Nanobody mutations at a mixed polar and nonpolar site on PqqD

A surface that mixes charged and nonpolar groups poses a double problem: a binder must cover the hydrocarbon while replacing the water that it strips from polar atoms. The site studied here, on the peptide chaperone PqqD from Actinomycetes, was of this kind, with acidic, basic and hydrophobic side chains spread over helices and loops. The binder was a nanobody (VHH). All structures and effects on binding were computed, and none was measured.

Target sequence: MDESSRPELTPHVRVTFDRVREQHLLLAPEAVSVLNPTGAAVLELCDGRRSVAEIVEELRGRYEHVPPDEVAQFLARLVGKRYLEVRDA

Starting nanobody: QVQLQESGGGLVQAGGSLRLSCAASGRTFSKYAMGWFRQAPGKEREFVAAITSFLGTTYDADSVKGRFAISRDNAKNTVYLQMNSLKPEDTAVYYCAAFESVNNLSDPNAAAYWGQGTQVTVSS

Modelled complex:
């Protein structure tokens, strides 16, 4: 995924936190997936307004090391599953 | 710089289990994707498994899928390979590797740092 791309969660896909199980969840119309806390943090920034580069920079304010290629690969996989859409700048 | 040291190898009967460890020196372990490769005599070094640094995504070679599991503990600067249902074909020297990028984790030429290896021998 190009670092200038602006990913956004597709309609009816949400990230939430299950307080009972203490788990981050990716909720889609026909699926629920458990997210690692770092995966949840990435997806919470996928608002169609931030580029991948801006997402990585914001995460670097919160985490010691944020590898841009790992974030880009994660986002591209979710685009392939249709959980994310990409808006060009 | 990262120095890597494998341990946990040995002789085991077919169907048995071993857990390999790879201890890393340095405070920057958490920034590297980590992998395991293996090399049998007369063969090229082949990919076994990898785990990414930030998201913890795992990758397994088809030959070990469902039998081996990679994991990492950043607090201990250690990556593990749990090997179950071992076969004689798993006999090899197992090497720990560290990567600066998640591109080409199955390519040994992409590794930035290597351990010295630990021998695993699976007898029938």
């Amino acid at each position: 995924m190009d670092e200038s791309s602006r990913p956004e969660l597709t309609p009816h896909v949400r990230v939430t936190f299950d307080r009972v199980r203490e788990q981050h969840l990716l909720l889609a119309p026909e699926a629920v997936s458990v997210l690692n806390p770092t995966g949840a943090a990435v997806l919470e920034l996928c608002d169609g307004r931030r580029s991948v580069a801006e997402i990585v920079e914001e995460l670097r304010g919160r985490y010691e090391h944020v590898p841009p290629d790992e974030v880009a690969q994660f986002l591209a996989r979710l685009v392939g599953k249709r959980y994310l859409e990409v808006r060009d700048a | 710089q990262v120095q890597l040291q494998e341990s946990g190898g040995g002789l085991v009967q077919a169907g048995g289990s071993l857990r390999l460890s790879c201890a890393a020196s340095g405070r920057t372990f958490s920034k590297y994707a980590m992998g395991w490769f293996r090399q049998a005599p007369g063969k090229e070094r082949e990919f076994v498994a990898a785990i990414t640094s930030f998201l913890g995504t795992t990758y397994d070679a088809d030959s070990v899928k469902g039998r081996f599991a990679i994991s990492r503990d950043n607090a201990k600067n250690t990556v593990y390979l749990q090997m179950n249902s071992l076969k004689p074909e798993d006999t090899a020297v197992y090497y720990c590797a560290a990567f600066e990028s998640v591109n080409n984790l199955s390519d040994p030429n992409a590794a930035a740092y290597w351990g010295q290896g630990t021998q695993v021998t699976v007898s029938s």

Residues were numbered sequentially along each chain, without an antibody numbering scheme. In the starting model, CDR2 residues T52 through L55 all hydrogen bonded to target E70, and F54 and L55 also lay against nonpolar groups. Binder Y59 reached target Q73 and R77, CDR1 met target H65, and CDR3 met D69, E70 and Q73. Each mutant was made from the current lead, initially this design, and compared with it.

The mutant K31R/E100D was predicted to be harmless, with no gain. In CDR1, arginine rested against target H65 as lysine had, keeping a long, positive side chain there. CDR3 position 100 had no stable target contact with either acid. The lead was unchanged.

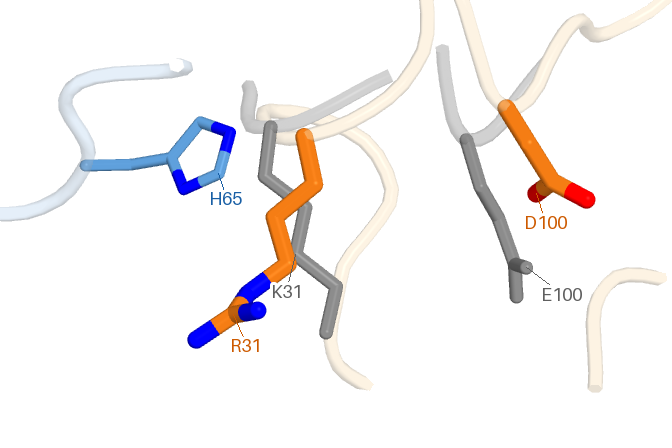
The K31R/E100D mutant near target H65, with old side chains in gray, new ones in orange and target residues in blue. Dashes in these pictures mark polar contacts in a single prediction; the text counts only contacts that most of the models share.

Pairing K31R with S101T was also expected to leave affinity about the same, and neither was kept. R31 again lay against target H65. In CDR3, S101 had hydrogen bonded to target D69, whereas threonine only grazed it, suggesting that this bond contributed little.

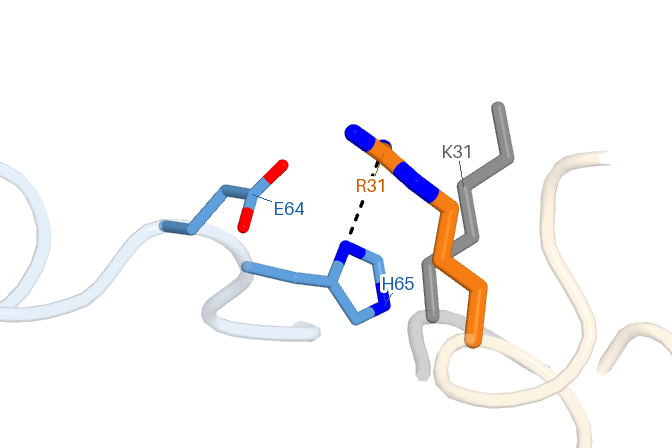
K31R beside target E64 and H65.

R27I/F54S/L55K/G56R was predicted to be very harmful and was discarded. No reliable complex was obtained. Binder F54 had contacted target T38, L59, Y63, V66, P67 and V71, and L55 had contacted T38, E70 and F74. A small polar residue and a charged one probably suited this largely nonpolar patch poorly, although the changes at the peripheral positions 27 and 56 could not be excluded.

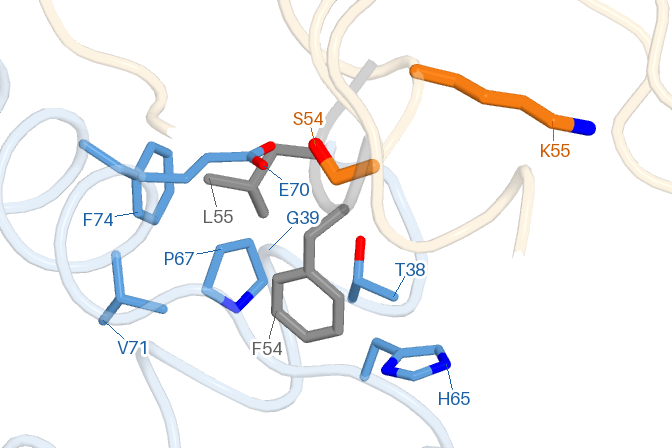
F54S and L55K laid onto the earlier design's pose, with target T38, G39, P67, E70, V71 and F74.

For T52V/Y59F, essentially no change in affinity was expected, and the lead stood. Both CDR2 mutations removed a hydroxyl. V52 stayed against target E70 without threonine's hydrogen bond, and F59 lost the bonds that tyrosine had made to target Q73 and R77. The bond from binder S101 to D69 also disappeared. These polar contacts appeared dispensable in this setting.

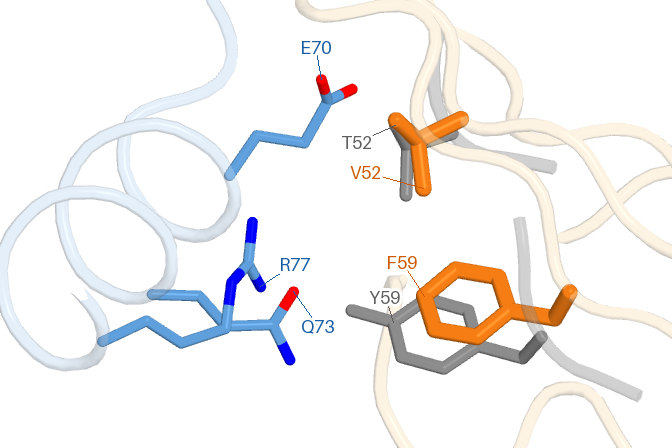
T52V and Y59F with target E70, Q73 and R77.

L55F/Y59W was predicted to be helpful and became the current lead. F55 kept leucine's backbone bonds to target N36 and E70 and its contacts with T38, E70 and F74, while extending to G39, V42 and V71. Its neighbor F54 gave up V71 and settled against E70. W59 replaced tyrosine's hydrogen bonds with close contact along target Q73 and R77. Greater burial by the larger rings was a plausible cause, but the two mutations were not separated.

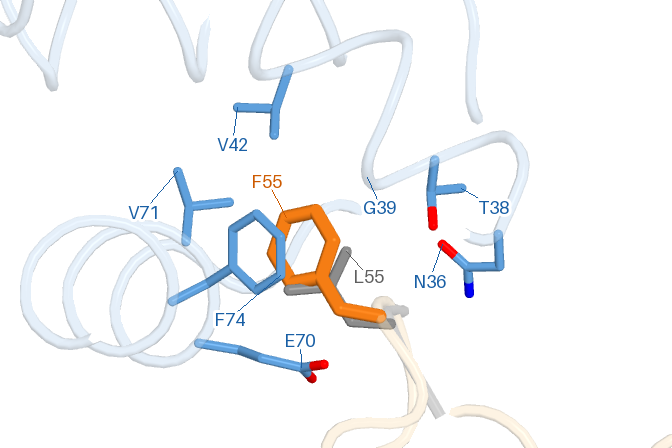
L55F among target N36, T38, G39, V42, E70, V71 and F74.

The combination F54L/F55L/G56Y/V102P was predicted to be harmless but no better, and was not adopted. L54 retained target T38, V66 and P67 but lost Y63, and L55 no longer reached G39 or V42. Y56 only brushed target N36 and E70, like glycine. In CDR3, proline, which lacks a backbone NH, lost valine's bond to target D69 but stayed against D69 and E70. Binder W59 lost touch with R77. The leucines apparently preserved enough nonpolar contact in this combination.

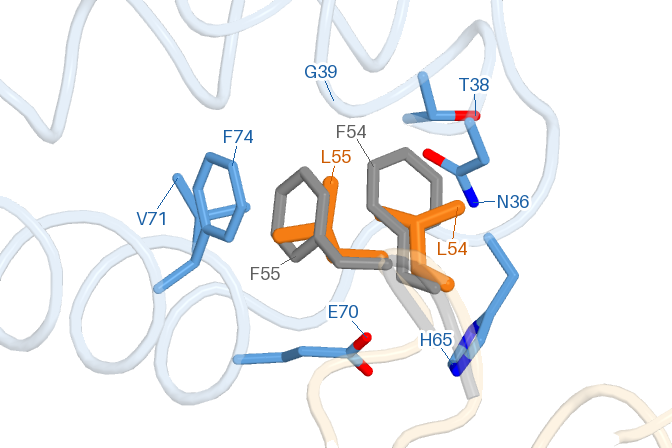
F54L and F55L with target N36, T38, G39, H65, E70, V71 and F74.

A large reduction in affinity was expected for S53R/F54Y/T57D/S101V, which gave no trustworthy pose and was dropped. The mutations removed the hydroxyls that had bonded binder S53 to target E70 and S101 to D69, and put an acid where T57 had met target R77. Tyrosine at 54 may have brought a hydroxyl into nonpolar surroundings, but no single cause could be assigned.

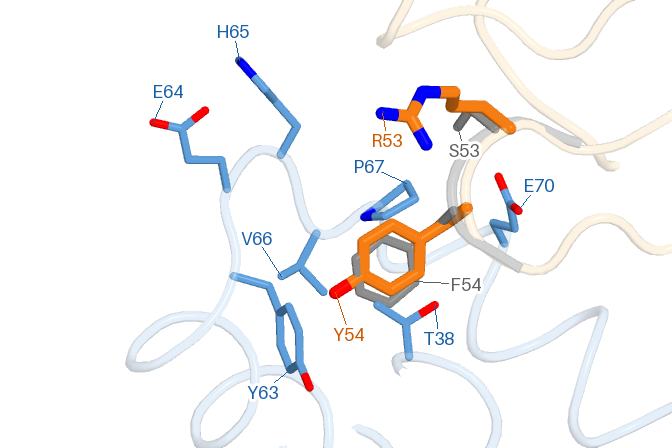
F54Y and S53R near target T38, Y63, the E64 to P67 stretch and E70.

F54S/F55Y was predicted to be strongly harmful and was rejected. The nanobody could not be placed with confidence. Serine removed the ring that had covered target Y63, V66 and P67, while tyrosine added a hydroxyl to the ring facing G39, V42 and V71. With only these two positions altered, the result pointed to the importance of the nonpolar pair.

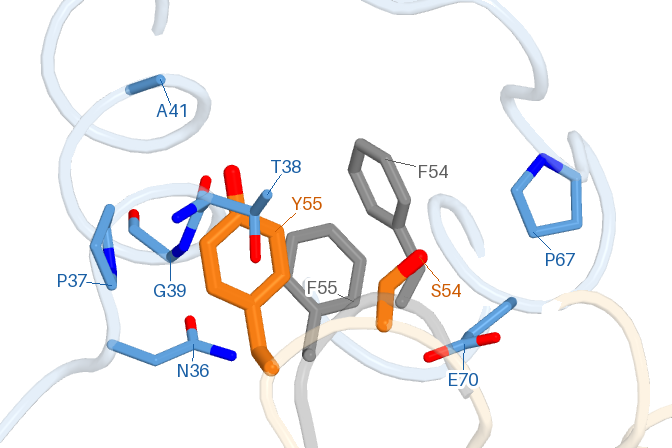
F54S and F55Y laid onto the earlier design's pose, with target N36 through G39, A41, P67 and E70.

T52H/S53V/F54I/T57P was expected to reduce affinity sharply, and the lead was retained. No dependable binding mode emerged. The mutations removed both hydroxyls directed at target E70, replaced the ring at 54 and put proline at the position that had touched target R77. Isoleucine was still hydrophobic, so altered loop shape from the branched residues and proline was one possible explanation.

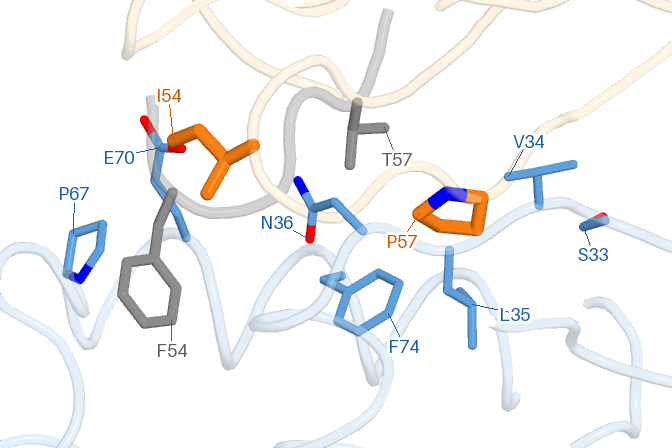
F54I and T57P with target S33 through N36, P67, E70 and F74.

S53F/N109R was expected to enhance affinity, and both mutations entered the lead. F53 gave up serine's side-chain bond to target E70, kept the backbone bond, and laid its ring against target H65 and P67. Histidine and proline rings offer surfaces well suited to an aromatic partner. CDR3 position 109 had no lasting target contact before or after, making F53 the likelier contributor, though it was not tested alone.

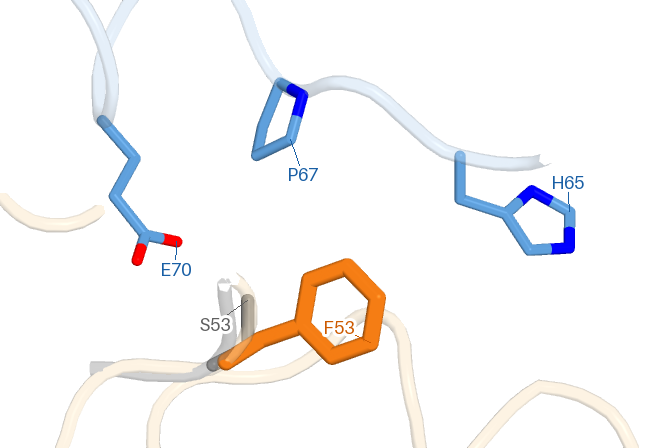
S53F with target H65, P67 and E70.

The double mutation T57Q/V102Q was predicted to be markedly harmful and was not kept. Where T57 had leaned on target R77, glutamine hydrogen bonded to it and reached F74. Q102, however, touched only target E70, losing valine's contacts with D69 and Q73 and its backbone bond to Q73. A flexible polar side chain may have fitted this helix face less well than compact valine.

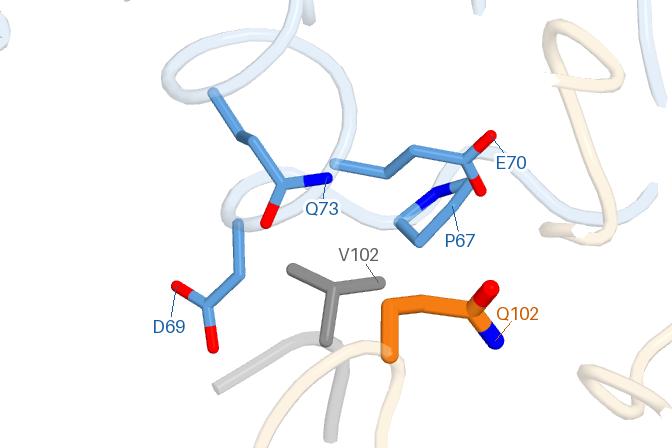
V102Q with target P67, D69, E70 and Q73.

With F54D/F55N, affinity was expected to fall steeply, and the lead stayed in place. No credible complex formed. Two short polar side chains replaced the rings that had covered the patch around target T38, and D54 would have brought a negative charge close to target E70. Lost burial and repulsion could both have contributed.

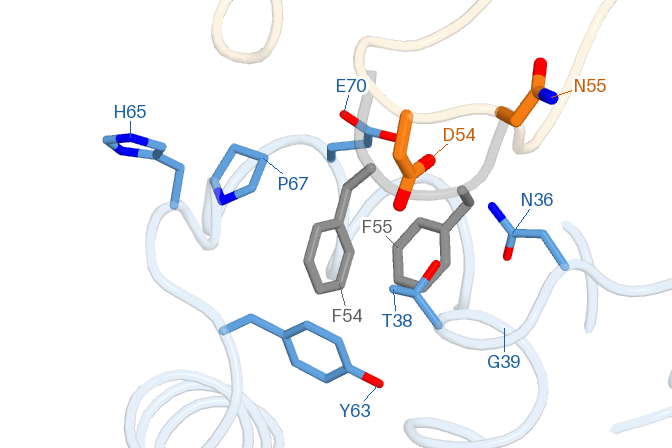
F54D and F55N laid onto the earlier design's pose, with target N36, T38, G39, Y63, H65, P67 and E70.

S30D/F55L/S101G/V102I was predicted to be very harmful and was set aside. L55 lost target G39, V42 and V71, although binder F54 picked up V71. I102 kept valine's side-chain contacts but lost the backbone bond to target Q73. G101 remained marginal to target D69, D30 skimmed H65, and binder K31 lost its H65 contact. Because leucine at 55 had been tolerated in another combination, these modest changes did not readily explain the size of the loss.

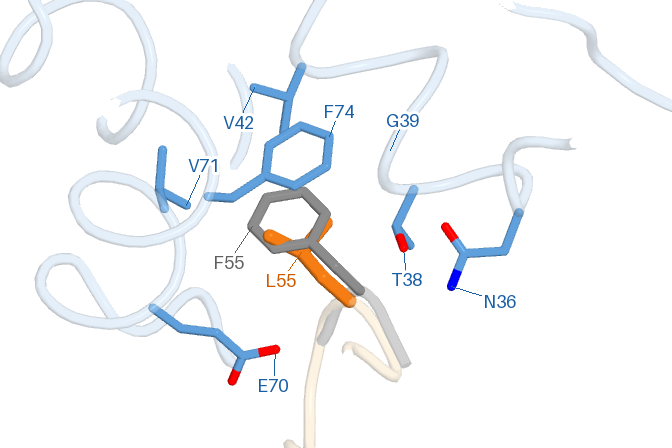
F55L among target N36, T38, G39, V42, E70, V71 and F74.

T52Y/F53I/W59R/S101P was expected to reduce affinity greatly and was not carried forward. Its pose was too uncertain to interpret. The mutations removed the rings lying against target H65, P67, Q73 and R77, enlarged the residue beside E70 and put proline in CDR3. An arginine at 59 might also have been repelled by target R77.

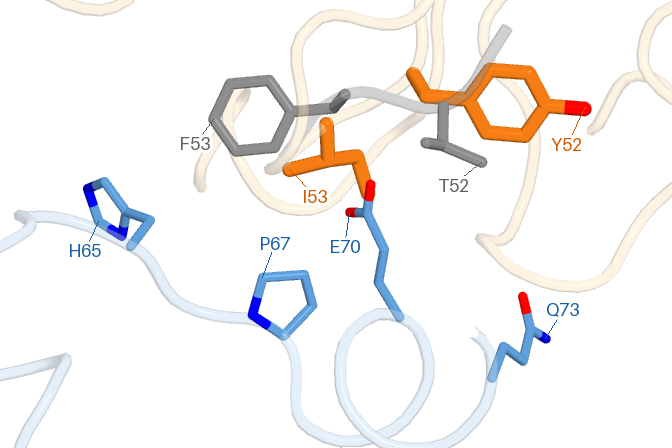
F53I and T52Y with target H65, P67, E70 and Q73.

K31R/G56E/E100S/N103S was predicted to be helpful, and all four mutations passed into the current lead. R31 added a hydrogen bond to its contact with target H65. E56 stayed at the fringe of target N36 and E70, S100 came just within reach of D69, and position 103 remained out of contact. Binder T57 lost its contact with R77. K31R had brought no gain in two earlier mutants, so it could not simply be credited. Removing the E100 charge near acidic D69 might have helped, but the contacts did not settle the cause.

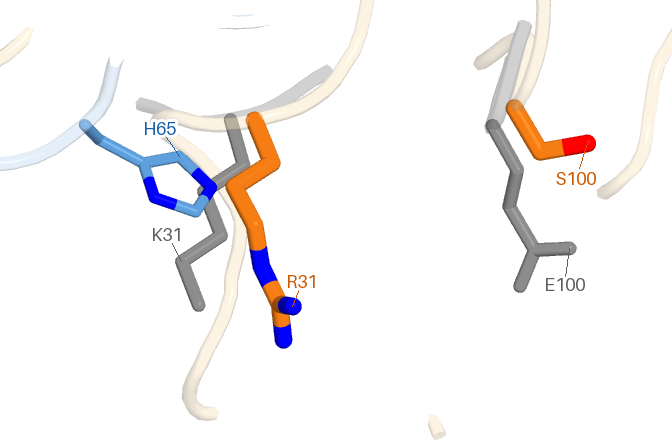
K31R and E100S, with target H65 drawn.

A severe loss of affinity was expected for T52Y/F53G, which was rejected. Y52 traded threonine's bond to target E70 for bonds to Q73 and R77, and V102 gained a backbone bond to target D69. G53 kept its backbone bond to E70 but lost H65 and P67, while F54 lost its bond to target N36. The new bonds apparently did not offset the missing ring, a more flexible loop or possible crowding at 52.

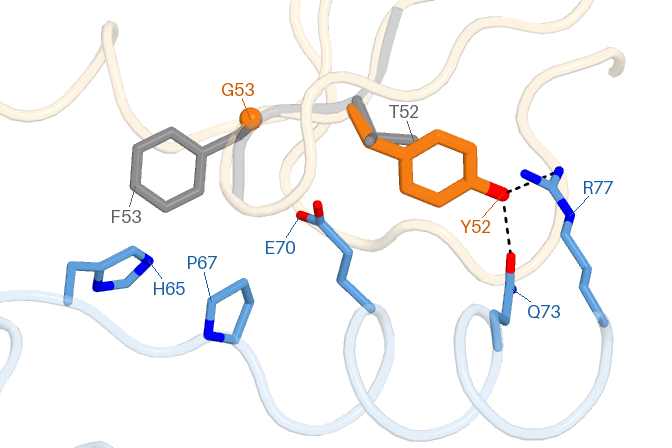
T52Y and F53G with target H65, P67, E70, Q73 and R77.

F55D/T58N was predicted to be highly harmful, leaving the lead unchanged. The model found no convincing placement. Binder T58 had made only glancing contact with target R77, whereas F55 had occupied the space by V42, V71 and F74. A carboxylate in that nonpolar space, next to target E70, was the more probable cause.

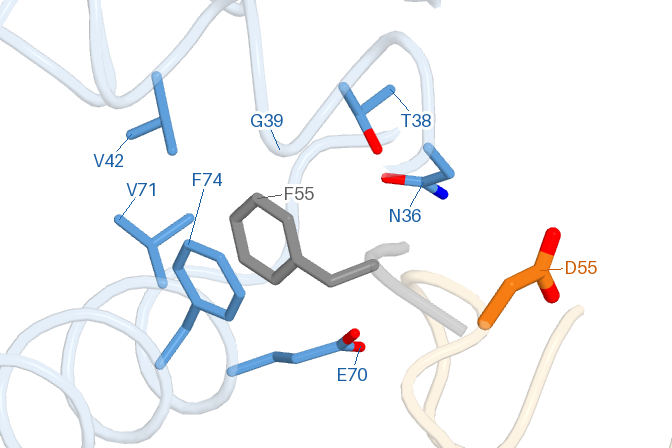
F55D laid onto the earlier design's pose, with target N36, T38, G39, V42, E70, V71 and F74.

The best design overall carried K31R, S53F, L55F, G56E, Y59W, E100S, N103S and N109R. Its interface was modelled with confidence, and it was predicted to bind far better than the starting nanobody.

Final nanobody: QVQLQESGGGLVQAGGSLRLSCAASGRTFSRYAMGWFRQAPGKEREFVAAITFFFETTWDADSVKGRFAISRDNAKNTVYLQMNSLKPEDTAVYYCAAFSSVSNLSDPRAAAYWGQGTQVTVSS

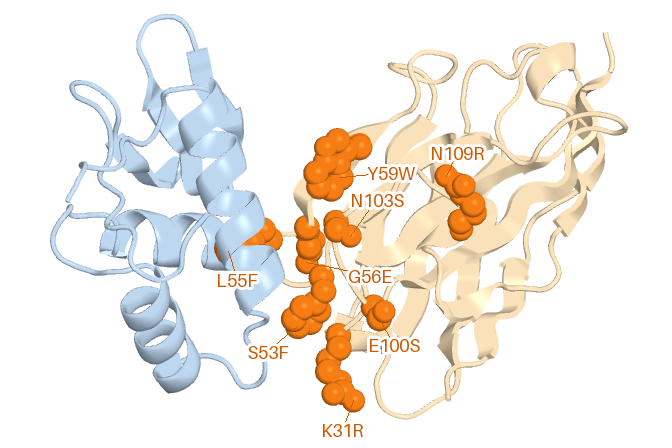
The final complex, with the target in pale blue, the binder in pale orange and side chains that differ from the start as orange spheres.

The predictions favored a hydrophobic CDR2 whose backbone hydrogen bonded to target N36, T38 and E70. Binder positions 54 and 55 carried the core, with F54 against target T38, L59, Y63, V66 and P67, and F55 against G39, V42, V71 and F74. Leucines there were tolerated in one combination. Around the core, the favored design placed phenylalanine at 53 over target H65 and P67, small threonine at 52 beside E70, tryptophan at 59 along R77, arginine at 31 by H65, and compact nonpolar valine at 102 against D69, E70 and Q73.

The predictions argued against polar or charged residues at 54 and 55, which accompanied a large loss whenever they appeared. Bulky rings at 52, glycine at 53 and glutamine at 102 also occurred only in poor mutants, though always with other mutations. Overall, covering the nonpolar surface while preserving backbone bonds to the target appeared to matter more than adding side-chain hydrogen bonds.